User: The target is cyanophage baseplate Pam3 plug gp18 domain-containing protein.

Target sequence: MADSRYAFTPSENNNPPFQITVTLDGGNYIFKTWYNIYSRRWFFTLSDLNQNVIRNAPLISSTEALDINLVFNLFSQNTLIYRDDLGFIYVKDVSSS

Starting antibody Fv, with heavy (HC) and light (LC) chains each numbered sequentially: VH: EVQLVQSGAEVKKPGESLKISCKASGYSFTSYWIGWVRQMPGKGLEWMGIIYPGNSDTRYSPSFQGQVTISADKSISTAYLQWSSLKASDTAMYYCARTDPNTLIEDYWGQGTLVTVSS VL: DIQMTQSPSSLSASVGDRVTITCQASQDILFALNWYQQKPGKAPKLLIYDAKKLHTGVPSRFSGSGSGTDFTLTISSLQPEDIATYYCQQNLYRSRKTFGQGTKVEIK

Here is the predicted structure of the unmutated complex.
């Protein structure tokens, strides 16, 4: 299983909500981002293919030195991180090391 | 079928302006980026920048920032590359390429536009 | 900027030979490495993206490997239509892409 990445470019202007389908623990899920005007930060929503929400939380950026798993305690085979500095969301395979 | 058809070859003098075009068909023009790549004679490829025609979001390589203008007209599915004042060093082949919004990789390319600027 | 260095600059091989081309990044680019083929007089074509993923319609004799700073494109059995210049490209960052200088492949 190879790691995957998806470009994410935050925009305050006219950008449609970012939405991708990601594979986590062999299942497919919908990952959306949206801007919360009250907290002035980006959030993500992870849902199944029937649109049932699994997680809704702040879109916290990992750094080169420290991964922050956006789906902590939800999946065992994959982690999901956001690298604002690179402009990508990564789906990493935990079993590859 | 995805096609990118570029405007014809140009012969120009230093100091003249130029706008070359890239007309896209066979896909949703506003749903993919369009990138531009330069290839100087006998040289390799250089990424210049991209535009997302859906919202006009435009990004430049640092080497080309301020040197060219990238634009698009979504009503005719056409992207543009333009110079306000050409230099002899702008002599090159210029390619447009469709750039996948998920990977930001150039997946389909135009045939190229040869620009010759005589000093 | 991230510099990409290809080796060799050119090579000649016989039909059916296994051909390898290497690409070295000046810094860790994770798996953000793509391979393009440019036949004489033609526009480039995407072969491989994200180090190992084969683009749609690309023959299975092409494969990619590597991560970090060292990457390899392999043609398992060289064909006459594979005469081209091959370029690697890094896109670690979304708006700062760089190509290698190219590797010209010819048939003996």
């Amino acid at each position: 299983m190879a790691d995957s990445r998806y470009a994410f470019t935050p925009s305050e202007n006219n950008n449609p909500p970012f939405q991708i389908t990601v594979t986590l623990d062999g299942g497919n899920y919908i990952f959306k981002t949206w801007y919360n005007i009250y907290s002035r930060r980006w959030f993500f929503t992870l849902s199944d293919l029937n649109q049932n929400v699994i997680r809704n939380a702040p879109l916290i950026s990992s750094t080169e030195a420290l991964d922050i798993n956006l789906v902590f305690n939800l999946f065992s085979q994959n982690t999901l991180i956001y690298r604002d500095d690179l402009g990508f969301i990564y789906v990493k395979d935990v079993s590859s090391s | 079928e995805v096609q990118l058809v570029q405007s014809g070859a140009e012969v120009k003098k230093p100091g003249e302006s130029l706008k070359i075009s890239c007309k896209a068909s066979g896909y949703s023009f506003t749903s993919y980026w369009i990138g531009w790549v330069r290839q100087m004679p006998g040289k390799g490829l250089e990424w210049m920048g991209i535009i997302y025609p859906g919202n006009s979001d435009t990004r430049y390589s640092p080497s080309f920032q301020g040197q060219v203008t990238i634009s698009a007209d979504k009503s005719i599915s056409t992207a543009y590359l333009q110079w306000s004042s050409l230099k002899a060093s702008d002599t090159a082949m210029y390619y447009c390429a469709r750039t996948d919004p998920n990977t930001l990789i150039e997946d389909y390319w135009g045939q190229g536009t040869l620009v010759t600027v005589s000093s | 900027d991230i510099q990409m260095t290809q080796s060799p600059s050119s090579l000649s091989a016989s039909v059916g030979d296994r051909v390898t081309i290497t690409c070295q990044a000046s810094q860790d680019i994770l798996f953000a490495l793509n391979w393009y083929q440019q036949k004489p007089g033609k526009a480039p074509k995407l072969l491989i993206y994200d180090a190992k993923k084969l683009h749609t319609g690309v023959p299975s004799r092409f494969s990619g490997s590597g991560s970090g700073t060292d990457f390899t494109l392999t043609i398992s059995s060289l064909q006459p239509e594979d005469i081209a210049t091959y370029y690697c490209q890094q896109n670690l960052y979304r708006s700062r892409k760089t190509f290698g200088q190219g590797t010209k492949v010819e048939i003996k």

Expert: All structures and outcomes here are computed predictions, untested by experiment.

User: Would you expect HC Tyr52 to Asp with LC Leu92 to Val to loosen the binder's hold?

Expert: Yes, the predicted hold loosens, so the starting design remains the current lead. HC position 52 makes no steady contact with either side chain. In CDR-L3, the shorter Val92 still meets target Leu86, but LC Tyr93 loses target Asp85 and HC Leu104 loses target Ala7.

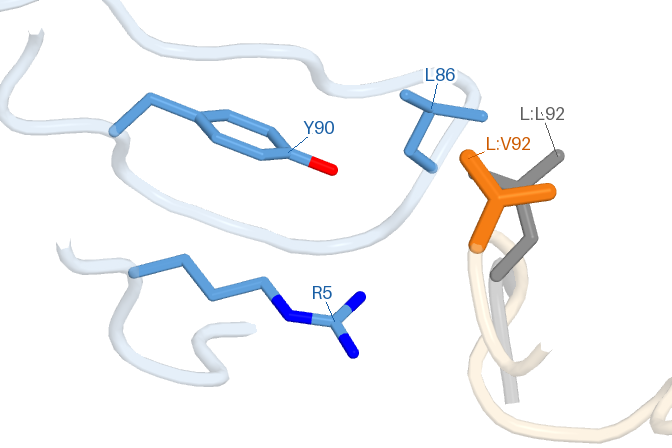
LC Leu92 to Val, with the old side chain gray, the new one orange, and target Arg5, Leu86 and Tyr90 blue. Throughout, dashed lines are the polar contacts of just the one model drawn; the text counts only contacts that most of the models share.

User: Does HC Pro101 to Arg with HC Asn102 to Arg strengthen binding?

Expert: Yes, predicted binding strengthens, and both CDR-H3 mutations are kept. Pro101 only grazes target Ala7, whereas Arg101 lies against target Pro16 and hydrogen-bonds to its backbone. Arg102 keeps the backbone hydrogen bond to target Ala7 and adds packing on target Tyr6 and Phe18. The long side chains seem to reach surface the shorter ones miss.

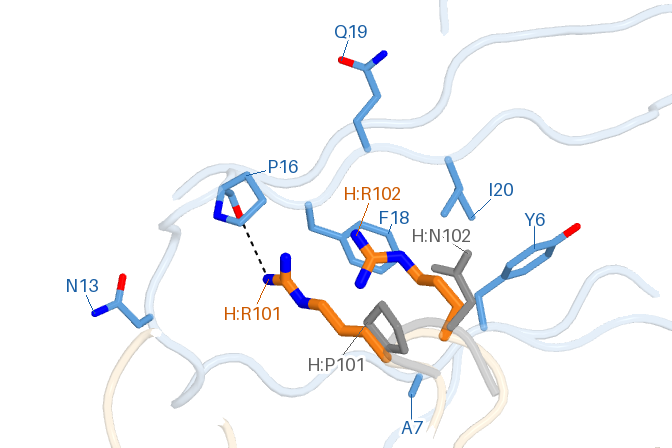
HC Pro101 to Arg and Asn102 to Arg, with target Tyr6, Ala7, Pro16 and Phe18.

User: Is binding diminished in the variant with LC Phe31 to Tyr and LC Tyr93 to His?

Expert: Yes, it is predicted to be diminished. In CDR-L1, Phe31 covers target Asp3, Ser4, Arg5 and Tyr90, while Tyr31 loses Ser4. His93 keeps target Leu86 but not Asp85. LC Arg94 gains target Phe88, but LC Leu30 stops packing on target Tyr90, as does LC Asp50 on target Arg5, suggesting a poorer light-chain fit.

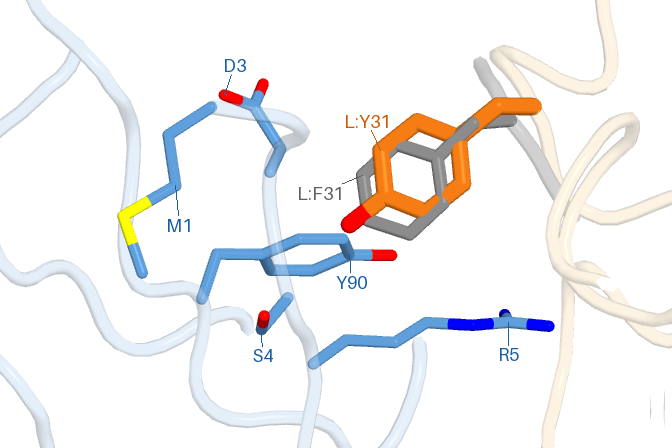
LC Phe31 to Tyr, with target Asp3, Ser4, Arg5 and Tyr90.

User: True or false: HC Asn55 to Tyr with LC Tyr93 to Val would outperform the current lead.

Expert: False, the two are predicted to tie, so the lead stays. In CDR-H2, Tyr55 reaches target Asn14 and Asn15, where Asn55 has no steady partner. The small Val93 only brushes target Asp85 and Leu86, which the tyrosine ring covers, and HC Arg102 loses target Phe18. Gains and losses may cancel.

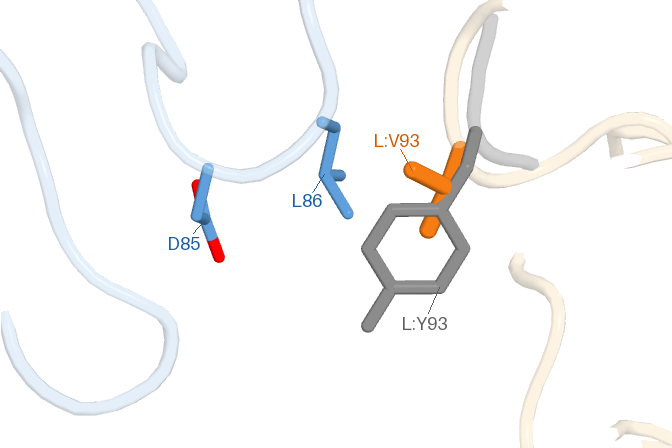
LC Tyr93 to Val, with target Asp85 and Leu86.

User: Can the variant with HC Trp33 to Arg and HC Arg59 to Asn out-bind the current lead?

Expert: No, it ties in the predictions and is not kept. In CDR-H1, Arg33 turns a glancing contact with target Glu12 into a salt bridge, while Asn59 gives up a faint touch on target Thr9. HC Asp57 also ends up near that glutamate, and their repulsion may offset the new bridge.

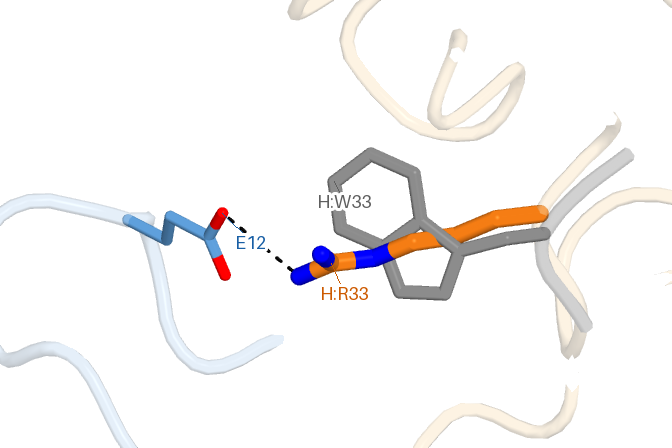
HC Trp33 to Arg, with target Glu12.

User: Is HC Ser31 to Ile with HC Leu104 to Ser likely to hurt the interaction?

Expert: No, it is predicted to help, and this becomes the current lead. Ser31 in CDR-H1 has no steady contact, whereas the larger, nonpolar Ile31 rests on target Asn15 and Pro16. HC position 104 trades target Ala7 for Phe88. LC Arg94 gains packing on both, perhaps because serine leaves more room. Some contacts go, including HC Arg102 with target Tyr6 and LC Lys53 with target Ser4. Neither mutation can be credited alone.

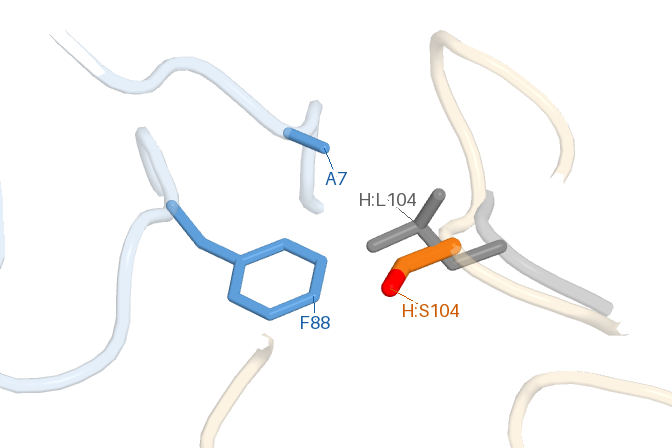
HC Leu104 to Ser, with target Ala7 and Phe88.

User: Would you expect HC Arg102 to Lys with LC Asp50 to Asn to loosen the hold?

Expert: Yes, the modelled hold loosens. Lys102 keeps its charge and the backbone bond to target Ala7, but loses arginine's packing on target Phe18 and Ile20. In CDR-L2, neutral Asn50 cannot make aspartate's salt bridge to target Arg5. Either loss could matter, and a new bridge from HC Arg101 to target Glu12 apparently does not compensate.

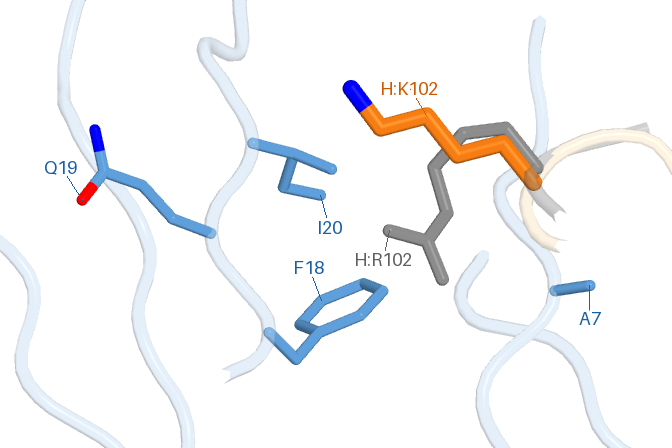
HC Arg102 to Lys, with target Ala7, Phe18 and Ile20.

User: Does HC Ser104 to Lys with LC Asn91 to Arg strengthen binding?

Expert: No, predicted binding gets far weaker. In the current lead, Ser104 sits against target Phe88 and Asn91 hydrogen-bonds to target Arg5. The variant cannot be placed reliably, so its contacts are unknown. Long, positive side chains might crowd this region or repel that target arginine.

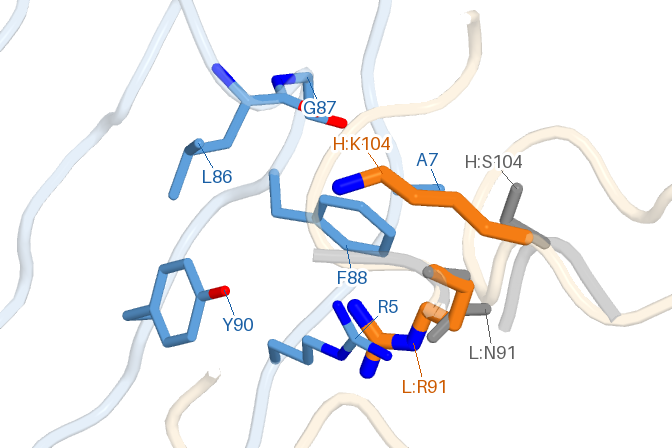
HC Ser104 to Lys and LC Asn91 to Arg, laid onto the earlier design's pose, with target Arg5, Ala7 and Phe88.

User: Is binding diminished with LC Leu92 to Phe and LC Arg94 to His?

Expert: No, predicted binding is about the same, and the lead stands. Phe92 packs on target Leu86 as leucine does. His94 loses arginine's hydrogen bond to target Thr9 and salt bridge to Glu12, but keeps the packing on target Ala7 and Phe88 and the backbone bond to Leu86. Those retained contacts may be the more important ones.

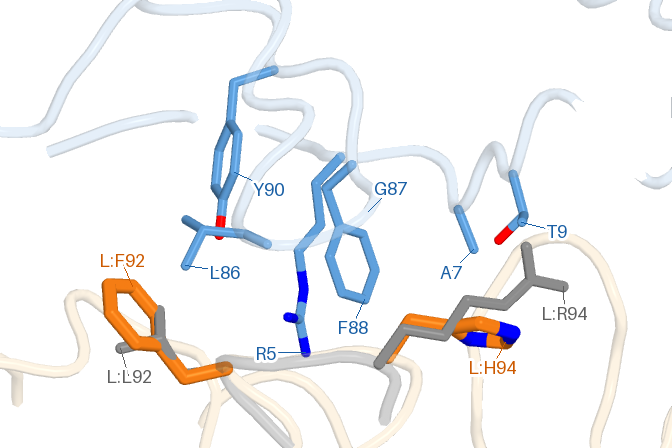
LC Leu92 to Phe and Arg94 to His, with target Ala7, Thr9, Leu86 and Phe88.

User: True or false: HC Tyr52 to Asp with LC Lys97 to Arg would outperform the current lead.

Expert: True, it is predicted to outperform it, and both mutations carry forward. By now Tyr52 packs on target Glu12 and hydrogen-bonds to the backbone of target Asn15, whereas Asp52 only skims Glu12. HC Trp33 and Asp57 lose hydrogen bonds to target Glu12 and Ser11, respectively, but HC Arg101 and Arg102 both gain salt bridges to that glutamate. Removing the ring may give them access, which could explain why the same mutation brings no gain before the arginines are present. Its partner mutation also differs, though, and LC position 97 could act indirectly despite making no steady contact.

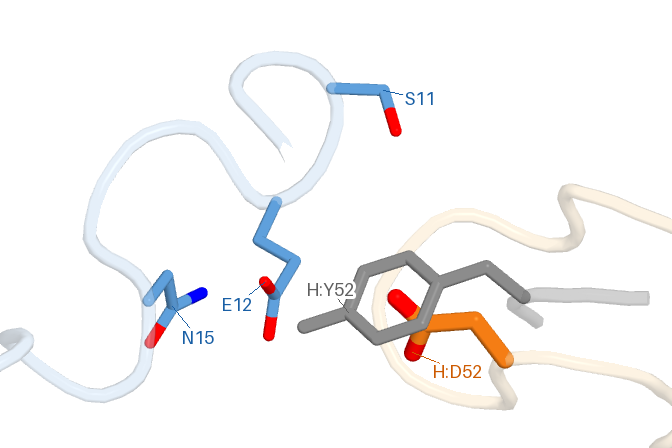
HC Tyr52 to Asp, with target Ser11, Glu12 and Asn15.

User: Can LC Asp50 to Met with LC Tyr93 to Leu out-bind the current lead?

Expert: No, it is predicted to fall far short, with no dependable binding geometry. Methionine cannot replace Asp50's salt bridge to target Arg5, and leucine removes the ring lying on target Asp85 and Leu86. Since the earlier variant with LC Val93 ties, the lost charge is the likelier cause.

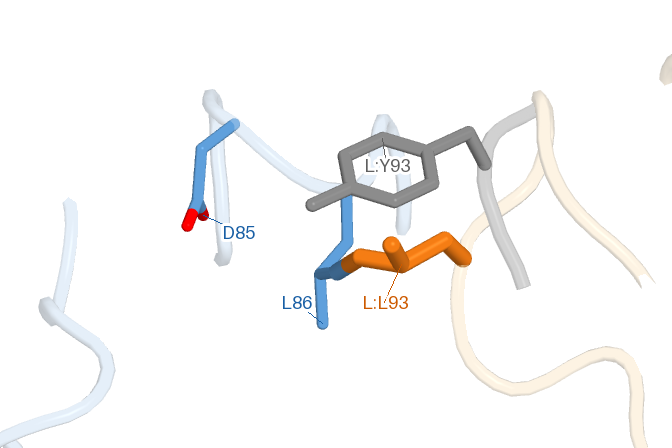
LC Tyr93 to Leu, with target Asp85 and Leu86.

User: Is HC Arg101 to Gln with HC Arg102 to Asn likely to hurt the interaction?

Expert: Yes, it is expected to hurt. Both salt bridges to target Glu12 disappear, along with packing on target Pro16 and Phe18. Gln101 hardly reaches target Ala7, and Asn102 keeps just the backbone bond to it. LC Arg94 also loses its bridge to target Glu12. Charge and reach both plausibly matter here.

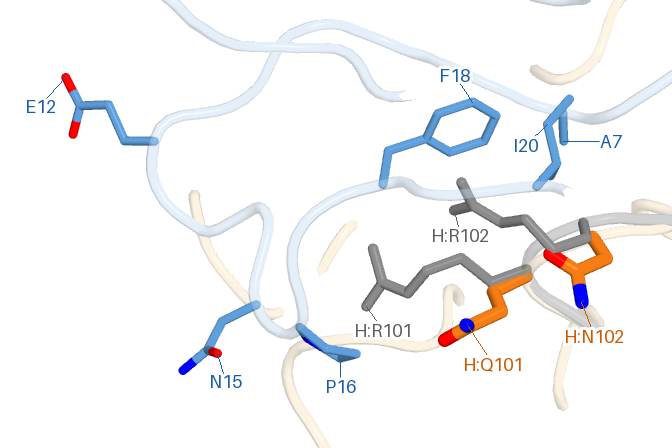
HC Arg101 to Gln and Arg102 to Asn, with target Ala7, Glu12, Pro16 and Phe18.

User: Would you expect LC Leu92 to Arg with LC Arg94 to Met to loosen the hold?

Expert: Yes, the predicted hold loosens greatly, and no trustworthy complex emerges. Arg92 puts a charge where leucine meets the nonpolar target Leu86. Met94 cannot make arginine's polar links to target Thr9 and Glu12. The His94 variant loses those links and still ties, which casts suspicion on Arg92 without isolating it.

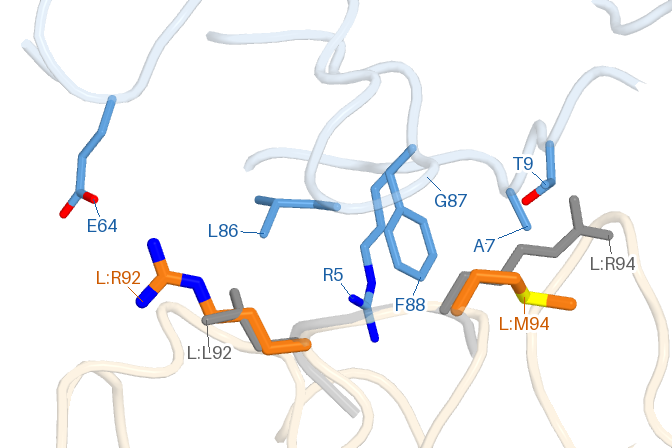
LC Leu92 to Arg and Arg94 to Met, with target Ala7, Thr9, Leu86 and Phe88.

User: Does LC Phe31 to Trp with LC Leu92 to Met strengthen binding?

Expert: No, computed binding is much weaker. Trp31 keeps target Asp3 and Tyr90 but loses Ser4 and Arg5, while Met92 still meets target Leu86. LC Asp50 stops packing on target Arg5, and HC Arg101 loses its bridge to target Glu12. The bulkier ring may fit poorly and shift the binder.

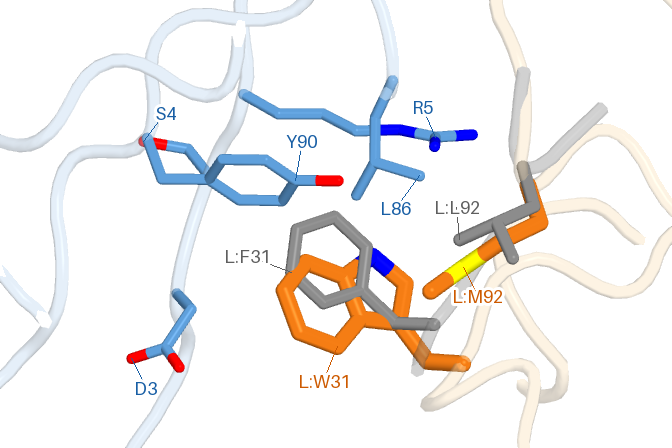
LC Phe31 to Trp and Leu92 to Met, with target Asp3, Ser4, Arg5, Leu86 and Tyr90.

User: Is binding diminished with HC Ser104 to Val and LC Leu92 to His?

Expert: Yes, predicted binding is diminished. Val104 still touches target Phe88 and His92 still touches target Leu86, so the local contacts do not explain it. HC Arg101, however, loses target Glu12 and Pro16, suggesting an indirect disturbance of CDR-H3.

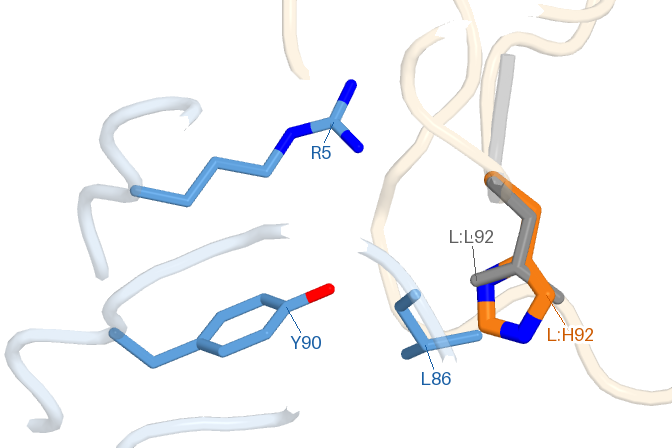
LC Leu92 to His, with target Arg5, Leu86 and Tyr90.

User: Which design is best overall, and what does this target want from a binder?

Expert: The best carries HC Ser31 to Ile, Tyr52 to Asp, Pro101 to Arg, Asn102 to Arg and Leu104 to Ser, plus LC Lys97 to Arg. It is predicted to bind far better than the start, with a confidently modelled interface.

Its sequence: VH: EVQLVQSGAEVKKPGESLKISCKASGYSFTIYWIGWVRQMPGKGLEWMGIIDPGNSDTRYSPSFQGQVTISADKSISTAYLQWSSLKASDTAMYYCARTDRRTSIEDYWGQGTLVTVSS VL: DIQMTQSPSSLSASVGDRVTITCQASQDILFALNWYQQKPGKAPKLLIYDAKKLHTGVPSRFSGSGSGTDFTLTISSLQPEDIATYYCQQNLYRSRRTFGQGTKVEIK

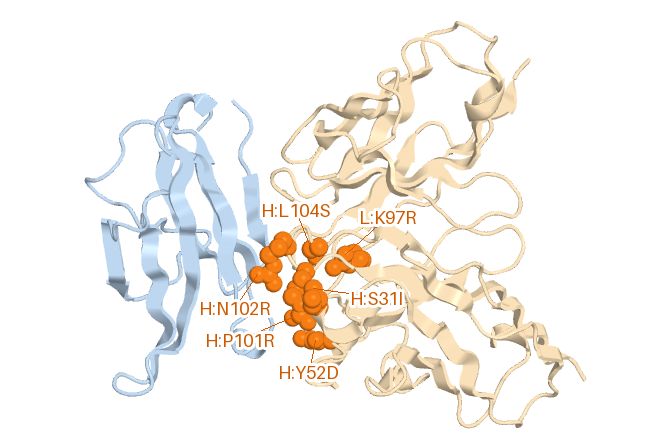
The whole final complex, with the target pale blue, the binder pale orange and side chains that differ from the start as orange spheres.

Because the mutations come in pairs, preferences at single positions are inferences. Around target Arg5, the predictions favor keeping the original light chain: a phenyl ring at LC 31, an acid at LC 50 and a compact hydrogen-bonding asparagine at LC 91. Along target Asp85 to Phe88, they favor leucine or perhaps phenylalanine at LC 92, while LC Tyr93 and Arg94 supply packing and tolerate some change.

On the heavy chain, they favor arginines at 101 and 102, which pair with target Glu12 while reaching target Pro16 and Phe18. With these go a nonpolar HC Ile31 against target Pro16, a small HC Ser104 beside target Phe88 and, once the arginines are present, a short HC Asp52.

The predictions disfavor variants that neutralize LC Asp50, enlarge LC Phe31, replace the CDR-H3 arginines, or put long positive side chains at LC 91, LC 92 or HC 104.